# Reading a nanobody interface with a HicB-like antitoxin

The nanobody covers a mixed surface of helices, strands and loops on the HicB-like antitoxin domain-containing protein from Anaerolinea sp., where hydrophobic side chains lie among acidic and other polar ones.

Target sequence: MDAYTVILSPDPDSGGFAAIVPAMPGALTQGDDLAEALHNAAEVMSLWLEVAAERGQAPLAESPKLIADEVASVLEDRDAAGWDHEILLRMVTPEPDVVAA

Starting nanobody: QVQLQESGGGLEQAGDSLRLSCAASGLTYRDPVLGWFRQAPGKEREFVAYINWILDSTYYTNSVKGRFTISRDNAKNTVYLQMNSLKPEDTAVYYCARVRGPFGKSGKVLASYWGQGTQVTVSS

Every structure here is computed, and every gain, loss or unchanged outcome is likewise an estimate rather than a measurement. Numbering is sequential along each chain, with no antibody scheme, and residues belong to the binder unless marked as the target's. Each trial mutates the parent sequence, meaning the best design so far, which is replaced only when a variant improves on it.

## Trial 1

Problem: What does Y29K/R98V, spanning CDR1 and CDR3, do to the starting design?

Solution: Predicted affinity falls. In the parent sequence, Tyr29 rests against target Leu60, while Arg98 hydrogen-bonds to target Ser73 and forms a salt bridge with target Asp77. Valine can make neither bond, a plausible cost, but the variant cannot be placed reliably enough to check.

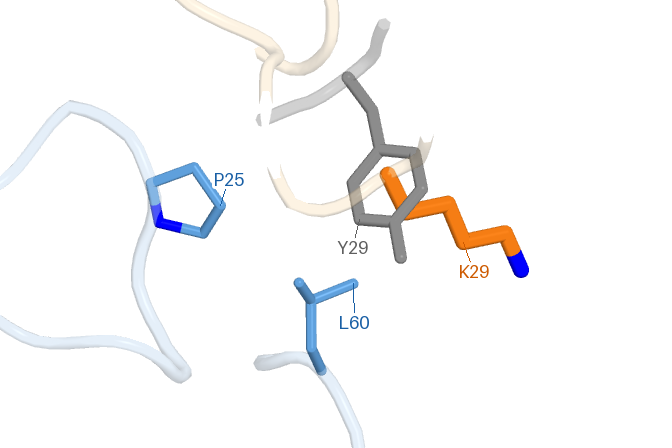
Y29K beside target Pro25 and Leu60, with the old side chain gray, the new one orange and target residues blue. Throughout, dashed lines are the polar contacts of just the one model drawn; only those that persist from model to model count as bonds in the text.

## Trial 2

Problem: How does R30H/G104L, in CDR1 and CDR3, compare?

Solution: Computed binding is about unchanged. His30 trades a salt bridge with target Asp69 for contact with target Leu60. Leu104 reaches target Ala18 and Trp83, while Arg100 leaves target Ile20 and Val74, so gains and losses may cancel.

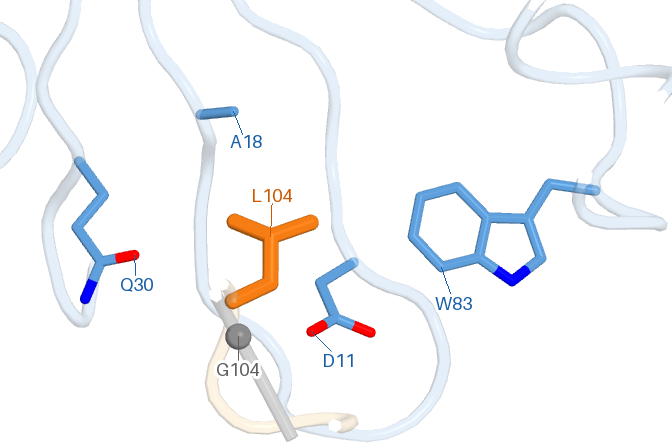
G104L with target Asp11, Ala18, Gln30 and Trp83.

## Trial 3

Problem: What follows from the conservative CDR3 pair R98K/S112N?

Solution: The variant is a poorer predicted binder, with no dependable pose. Arg98 and Ser112 both bond to target Asp77 in the parent sequence. Lysine keeps the charge, so arginine's reach and forked tip may matter, although neither mutation is isolated.

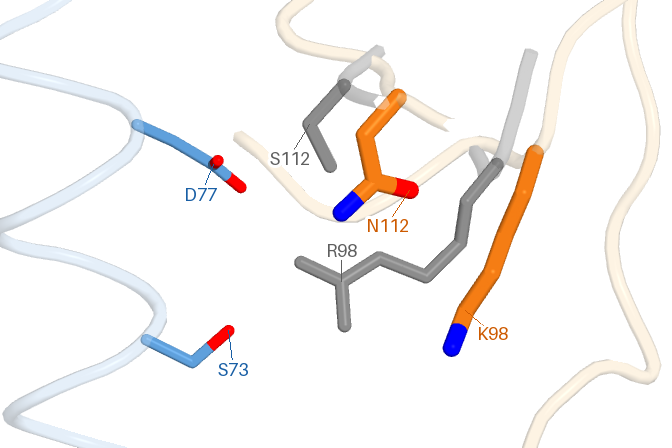
R98K/S112N with target Ser73 and Asp77.

## Trial 4

Problem: V33T/P102L alters CDR1 and CDR3. What happens?

Solution: Predicted affinity holds roughly steady. Threonine, shaped much like valine, stays against target Leu28. Leu102 gives up proline's contacts with target Leu28 and Thr29, perhaps offset as Arg30 meets target Pro25 and Leu60 and Leu110 meets target Arg78.

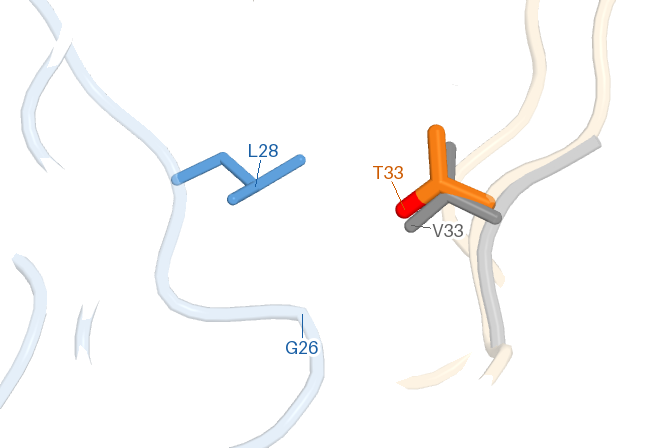
V33T with target Gly26 and Leu28.

## Trial 5

Problem: How does V109A/S112D, late in CDR3, fare?

Solution: Computed binding goes down, and the variant's placement is uncertain. Val109 has no stable target contact to lose, whereas Ser112 hydrogen-bonds to target Asp77. An aspartate there could repel that carboxylate, though Ala109 might also unsettle the loop.

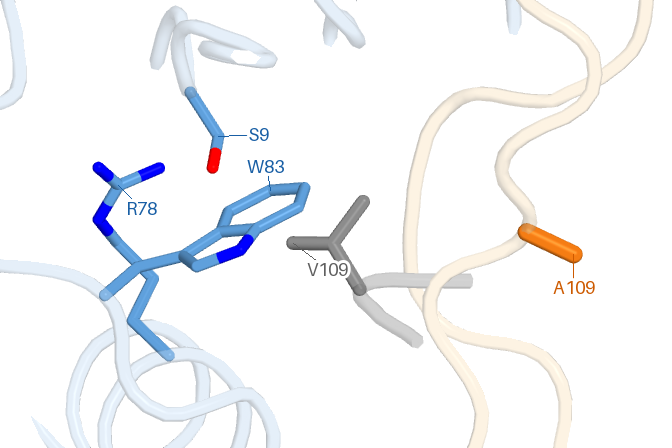
V109A, overlaid on the parent sequence's pose, with target Ser9, Arg78 and Trp83.

## Trial 6

Problem: Y29I/I54F removes a ring from CDR1 and adds one to CDR2. What results?

Solution: Predicted affinity rises, and this becomes the parent sequence. Phe54 keeps contact with target Trp48 and the backbone hydrogen bond to target Arg55, and extends over target Val51 and Ala52. Fuller coverage of this hydrophobic helix face plausibly outweighs the losses: Ile29 leaves target Leu60, and Arg98 and Arg100 stop hydrogen-bonding to target Ser73.

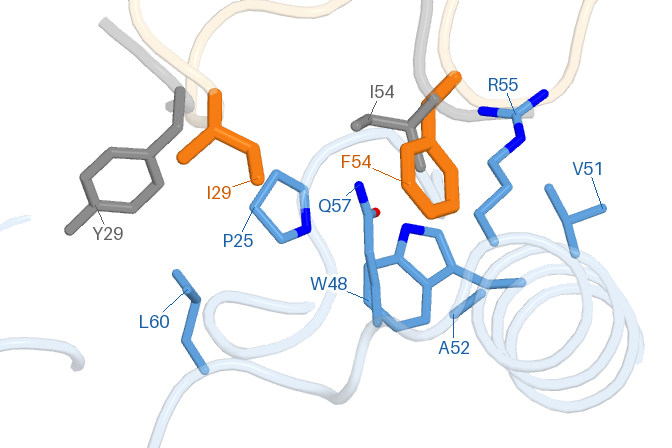
Y29I/I54F with target Pro25, Trp48, Val51, Ala52, Arg55 and Leu60.

## Trial 7

Problem: What is the effect of P32D/R100I, in CDR1 and CDR3?

Solution: The pair is expected to reduce affinity. Ile100 still touches target Asp77 but loses arginine's salt bridges to target Glu70 and Asp77, and Asp32 loosens proline's contact with target Pro25. Both mutations make the binder more negative, which may suit this acidic target poorly.

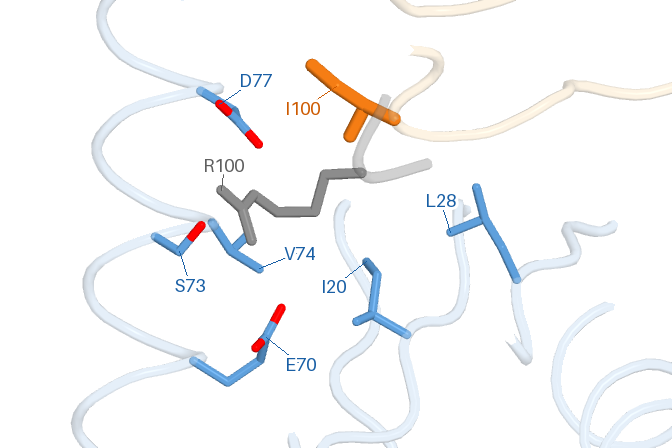
R100I with target Ile20, Glu70, Val74 and Asp77.

## Trial 8

Problem: Where does the CDR3 pair G104H/S112N leave the design?

Solution: Computed binding stays about level. His104 loses glycine's backbone hydrogen bond to target Gln30, while Arg100 regains its bond to target Ser73. Position 112 only grazes the target before and after. Tolerance of Asn112 points toward R98K in trial 3, though the parent sequence differs.

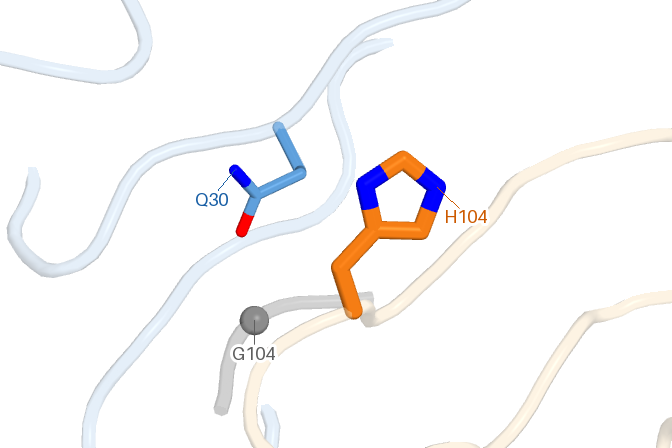
G104H with target Gln30.

## Trial 9

Problem: D56E/V99W enlarges residues in CDR2 and CDR3. What is expected?

Solution: Predicted affinity falls. Glu56 preserves the salt bridge to target Arg55, and Trp99, like valine, merely brushes target Leu28, so these contacts explain little. The cost may be indirect, since Lys108 loses its salt bridge to target Asp13 and Arg100 leaves target Val74.

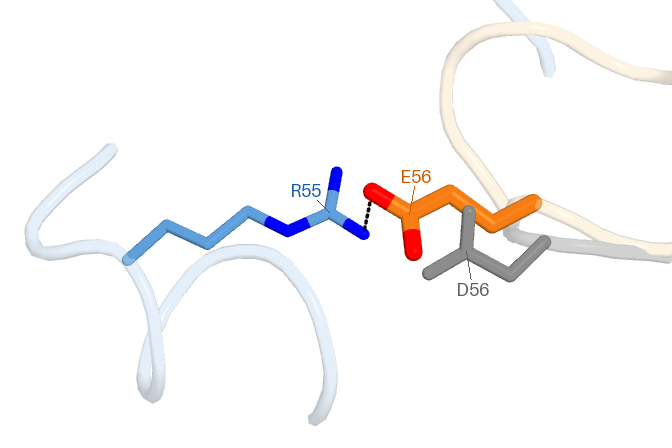
D56E with target Arg55.

## Trial 10

Problem: What comes of placing tyrosines in CDR1 and CDR2 with R30Y/F54Y?

Solution: The variant is a comparable predicted binder. Tyr54 retains phenylalanine's contacts and adds a hydrogen bond to target Gln57. Tyr30 exchanges a salt bridge, now with target Glu70, for packing against target Pro25 and Leu60. Together these appear to balance.

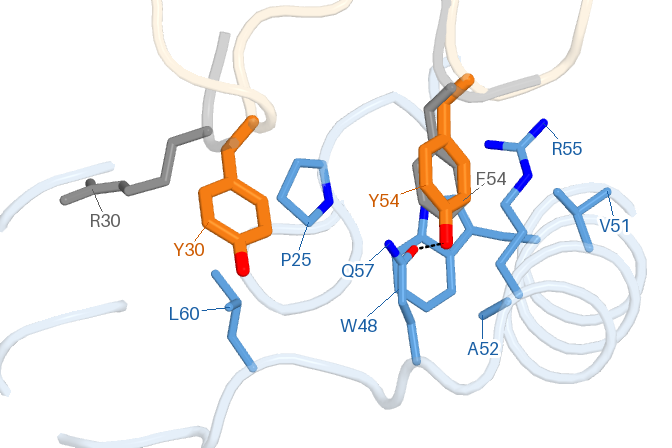
R30Y/F54Y with target Pro25, Trp48, Val51, Gln57 and Leu60.

## Trial 11

Problem: How does the design respond to L55Y/S106V, in CDR2 and CDR3?

Solution: Computed binding goes down. Tyr55 gains contacts, including a hydrogen bond to the backbone of target Val44, but leaves target Val51. Val106 replaces a hydrogen bond to target Asp11 with nonpolar contact. Salt bridges from Asp56 to target Arg55 and Lys108 to target Asp13 also vanish, suggesting that the added packing cannot repay the lost polar pairings.

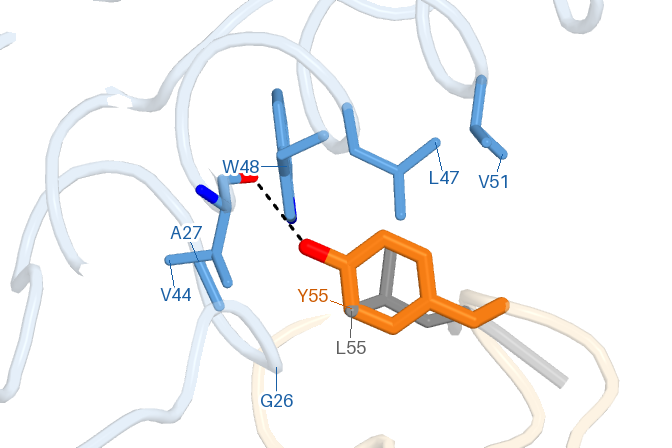
L55Y with target Gly26, Val44, Leu47, Trp48 and Val51.

## Trial 12

Problem: What does N52T/L55F do within CDR2?

Solution: Predicted affinity falls sharply, and no trustworthy pose emerges. In the parent sequence, Asn52 hydrogen-bonds to the backbone of target Gly26, and Leu55 nestles against target Leu47, Trp48 and Val51. Threonine may be too short for that bond, or a ring may fit leucine's site badly.

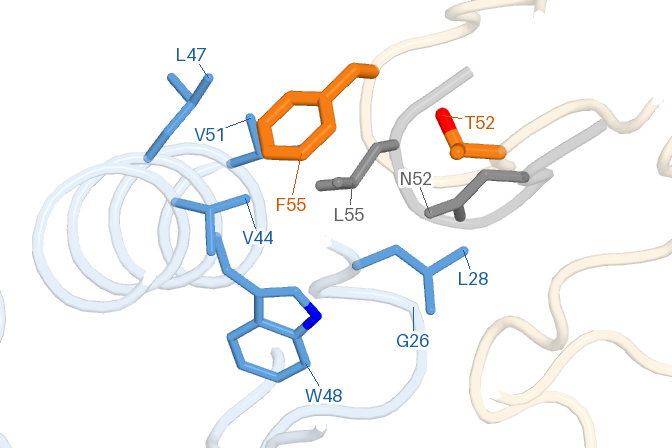
N52T/L55F with target Gly26, Leu47, Trp48 and Val51.

## Trial 13

Problem: G101F/P102F puts adjacent rings in CDR3. What is the outcome?

Solution: Computed binding goes up greatly, giving a new parent sequence. Where glycine offers almost no contact, Phe101 lies against target Ser9, Ala18, Ile20 and Val74. Phe102 keeps target Leu28 and swaps target Thr29 for Gln30. Covering the largely nonpolar patch between strands and helix is a likely explanation, although the rings' contributions cannot be separated.

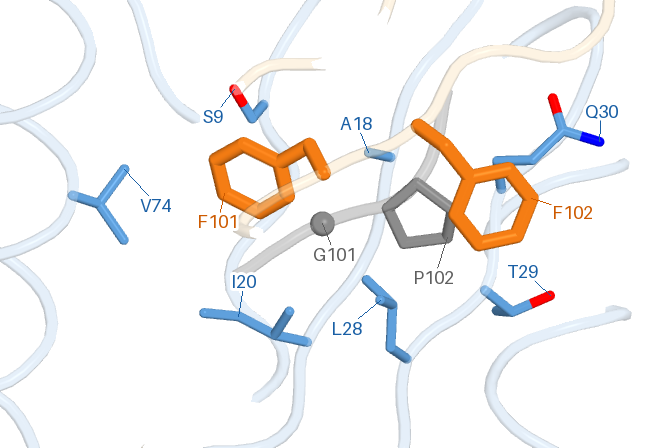
G101F/P102F with target Ser9, Ala18, Ile20, Leu28, Gln30 and Val74.

## Trial 14

Problem: How does R30Y/S106K, in CDR1 and CDR3, perform?

Solution: It is a poorer predicted binder. Tyr30 repeats its exchange from trial 10. Lys106 touches target Ser14 but loses serine's hydrogen bond to target Asp11, and Gly104 loses its backbone bond to target Gln30. Since R30Y is tolerated in trial 10, suspicion leans toward replacing Ser106.

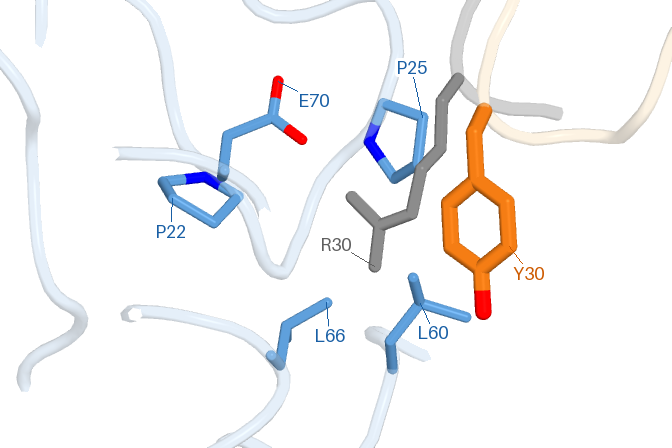
R30Y with target Pro25, Leu60 and Glu70.

## Trial 15

Problem: What is predicted for N52V/L55Y in CDR2?

Solution: These mutations are expected to reduce affinity. Val52 cannot make asparagine's hydrogen bond to the backbone of target Gly26. Tyr55 bonds there instead but leaves target Leu47 and Trp48, and Asp56 loses its salt bridge to target Arg55. The original pair seems to fit this site more closely.

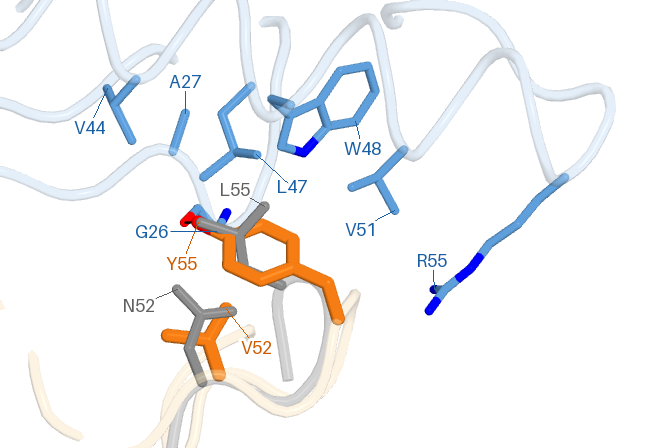
N52V/L55Y with target Gly26, Leu47, Trp48, Val51 and Arg55.

## Trial 16

Problem: R100S/F101L shrinks neighboring CDR3 side chains. What follows?

Solution: Predicted affinity is about the same. Ser100 replaces salt bridges to target Glu70 and Asp77 with a hydrogen bond to the latter, Leu101 keeps only target Ala18, and Arg98 loses its bridge to target Asp77. New bonds from Lys105 to target Ser14 and Lys108 to target Asp11 may compensate, but the contacts do not fully explain the result.

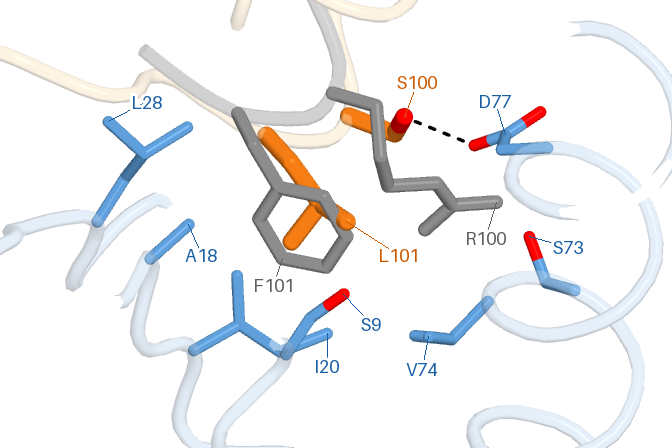
R100S/F101L with target Ala18, Ile20, Ser73, Val74 and Asp77.

## Trial 17

Problem: What happens when I29R/K105R brings arginines into CDR1 and CDR3?

Solution: Computed binding hardly moves. Arg29 only skims target Pro25, which isoleucine rests on, and Arg105 keeps lysine's contacts with target Ser14 and Asp32. Neither forms a new salt bridge, consistent with the flat outcome.

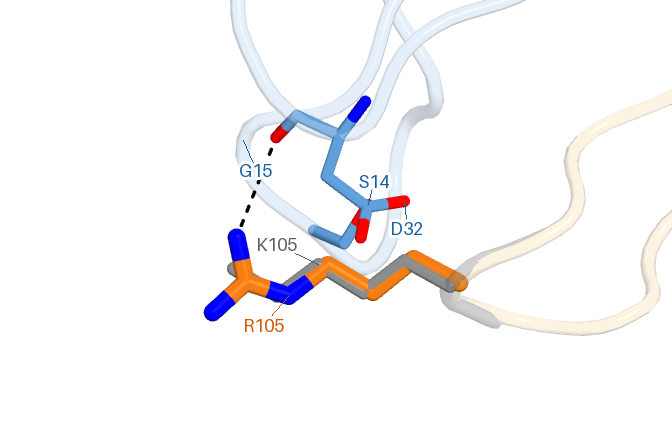
K105R with target Ser14, Gly15 and Asp32.

## Trial 18

Problem: How does W53L/L110I, in CDR2 and CDR3, compare?

Solution: It is a better predicted binder and is carried forward. Neither residue at position 53 contacts the target steadily. Ile110 keeps target Trp83 but releases target Asp77 and Arg78, which Phe101 now reaches. The ring may therefore settle more fully, though an indirect effect of Leu53 is also possible.

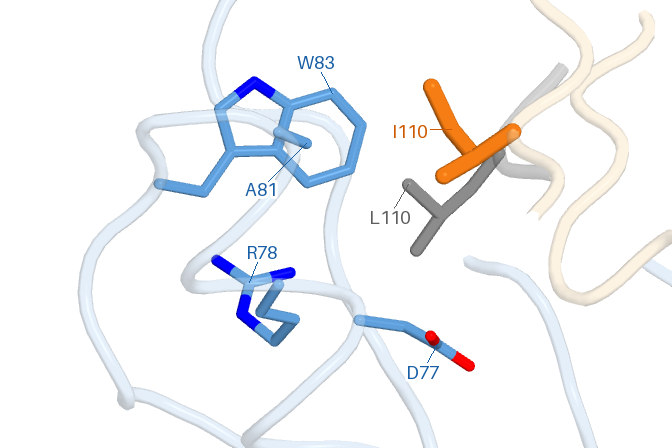
L110I with target Asp77, Arg78, Ala81 and Trp83.

## The resulting design

The best design carries Y29I/W53L/I54F/G101F/P102F/L110I, from trials 6, 13 and 18, and is a far better predicted binder than the start.

Final sequence: QVQLQESGGGLEQAGDSLRLSCAASGLTIRDPVLGWFRQAPGKEREFVAYINLFLDSTYYTNSVKGRFTISRDNAKNTVYLQMNSLKPEDTAVYYCARVRFFFGKSGKVIASYWGQGTQVTVSS

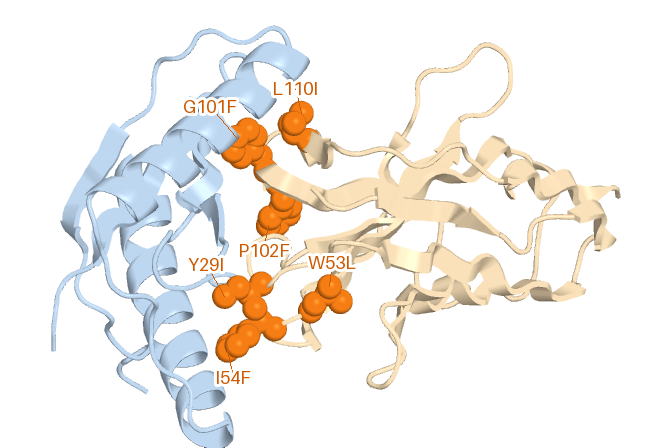
The final complex, with the target pale blue, the binder pale orange and side chains that differ from the start as orange spheres.

## What this target wants

In CDR2, the predictions favor an aromatic residue at position 54 over target Trp48, Val51 and Ala52, with leucine at 55 and asparagine at 52 bonding to the backbone of target Gly26. In CDR3, the largest predicted gain comes with phenylalanines at 101 and 102, the first spanning the target's strands and helix. Isoleucine at 110, against target Trp83, is favored together with leucine at 53.

Polar residues surround this packing. Arg30, Arg98 and Arg100 face the target's acidic helix at Glu70 and Asp77, while Ser106 and Lys108 engage target Asp11. Not every salt bridge appears essential, since positions 30 and 100 each accept an uncharged residue in some combinations.

The predictions argue against rings at 55, replacing Asn52, Arg98 or Ser106, and adding acidic residues at 32 or 112. Each warning rests on paired mutations, so individual blame is uncertain. Overall, they favor extending hydrophobic coverage while keeping polar and basic partners for the target's acidic side chains.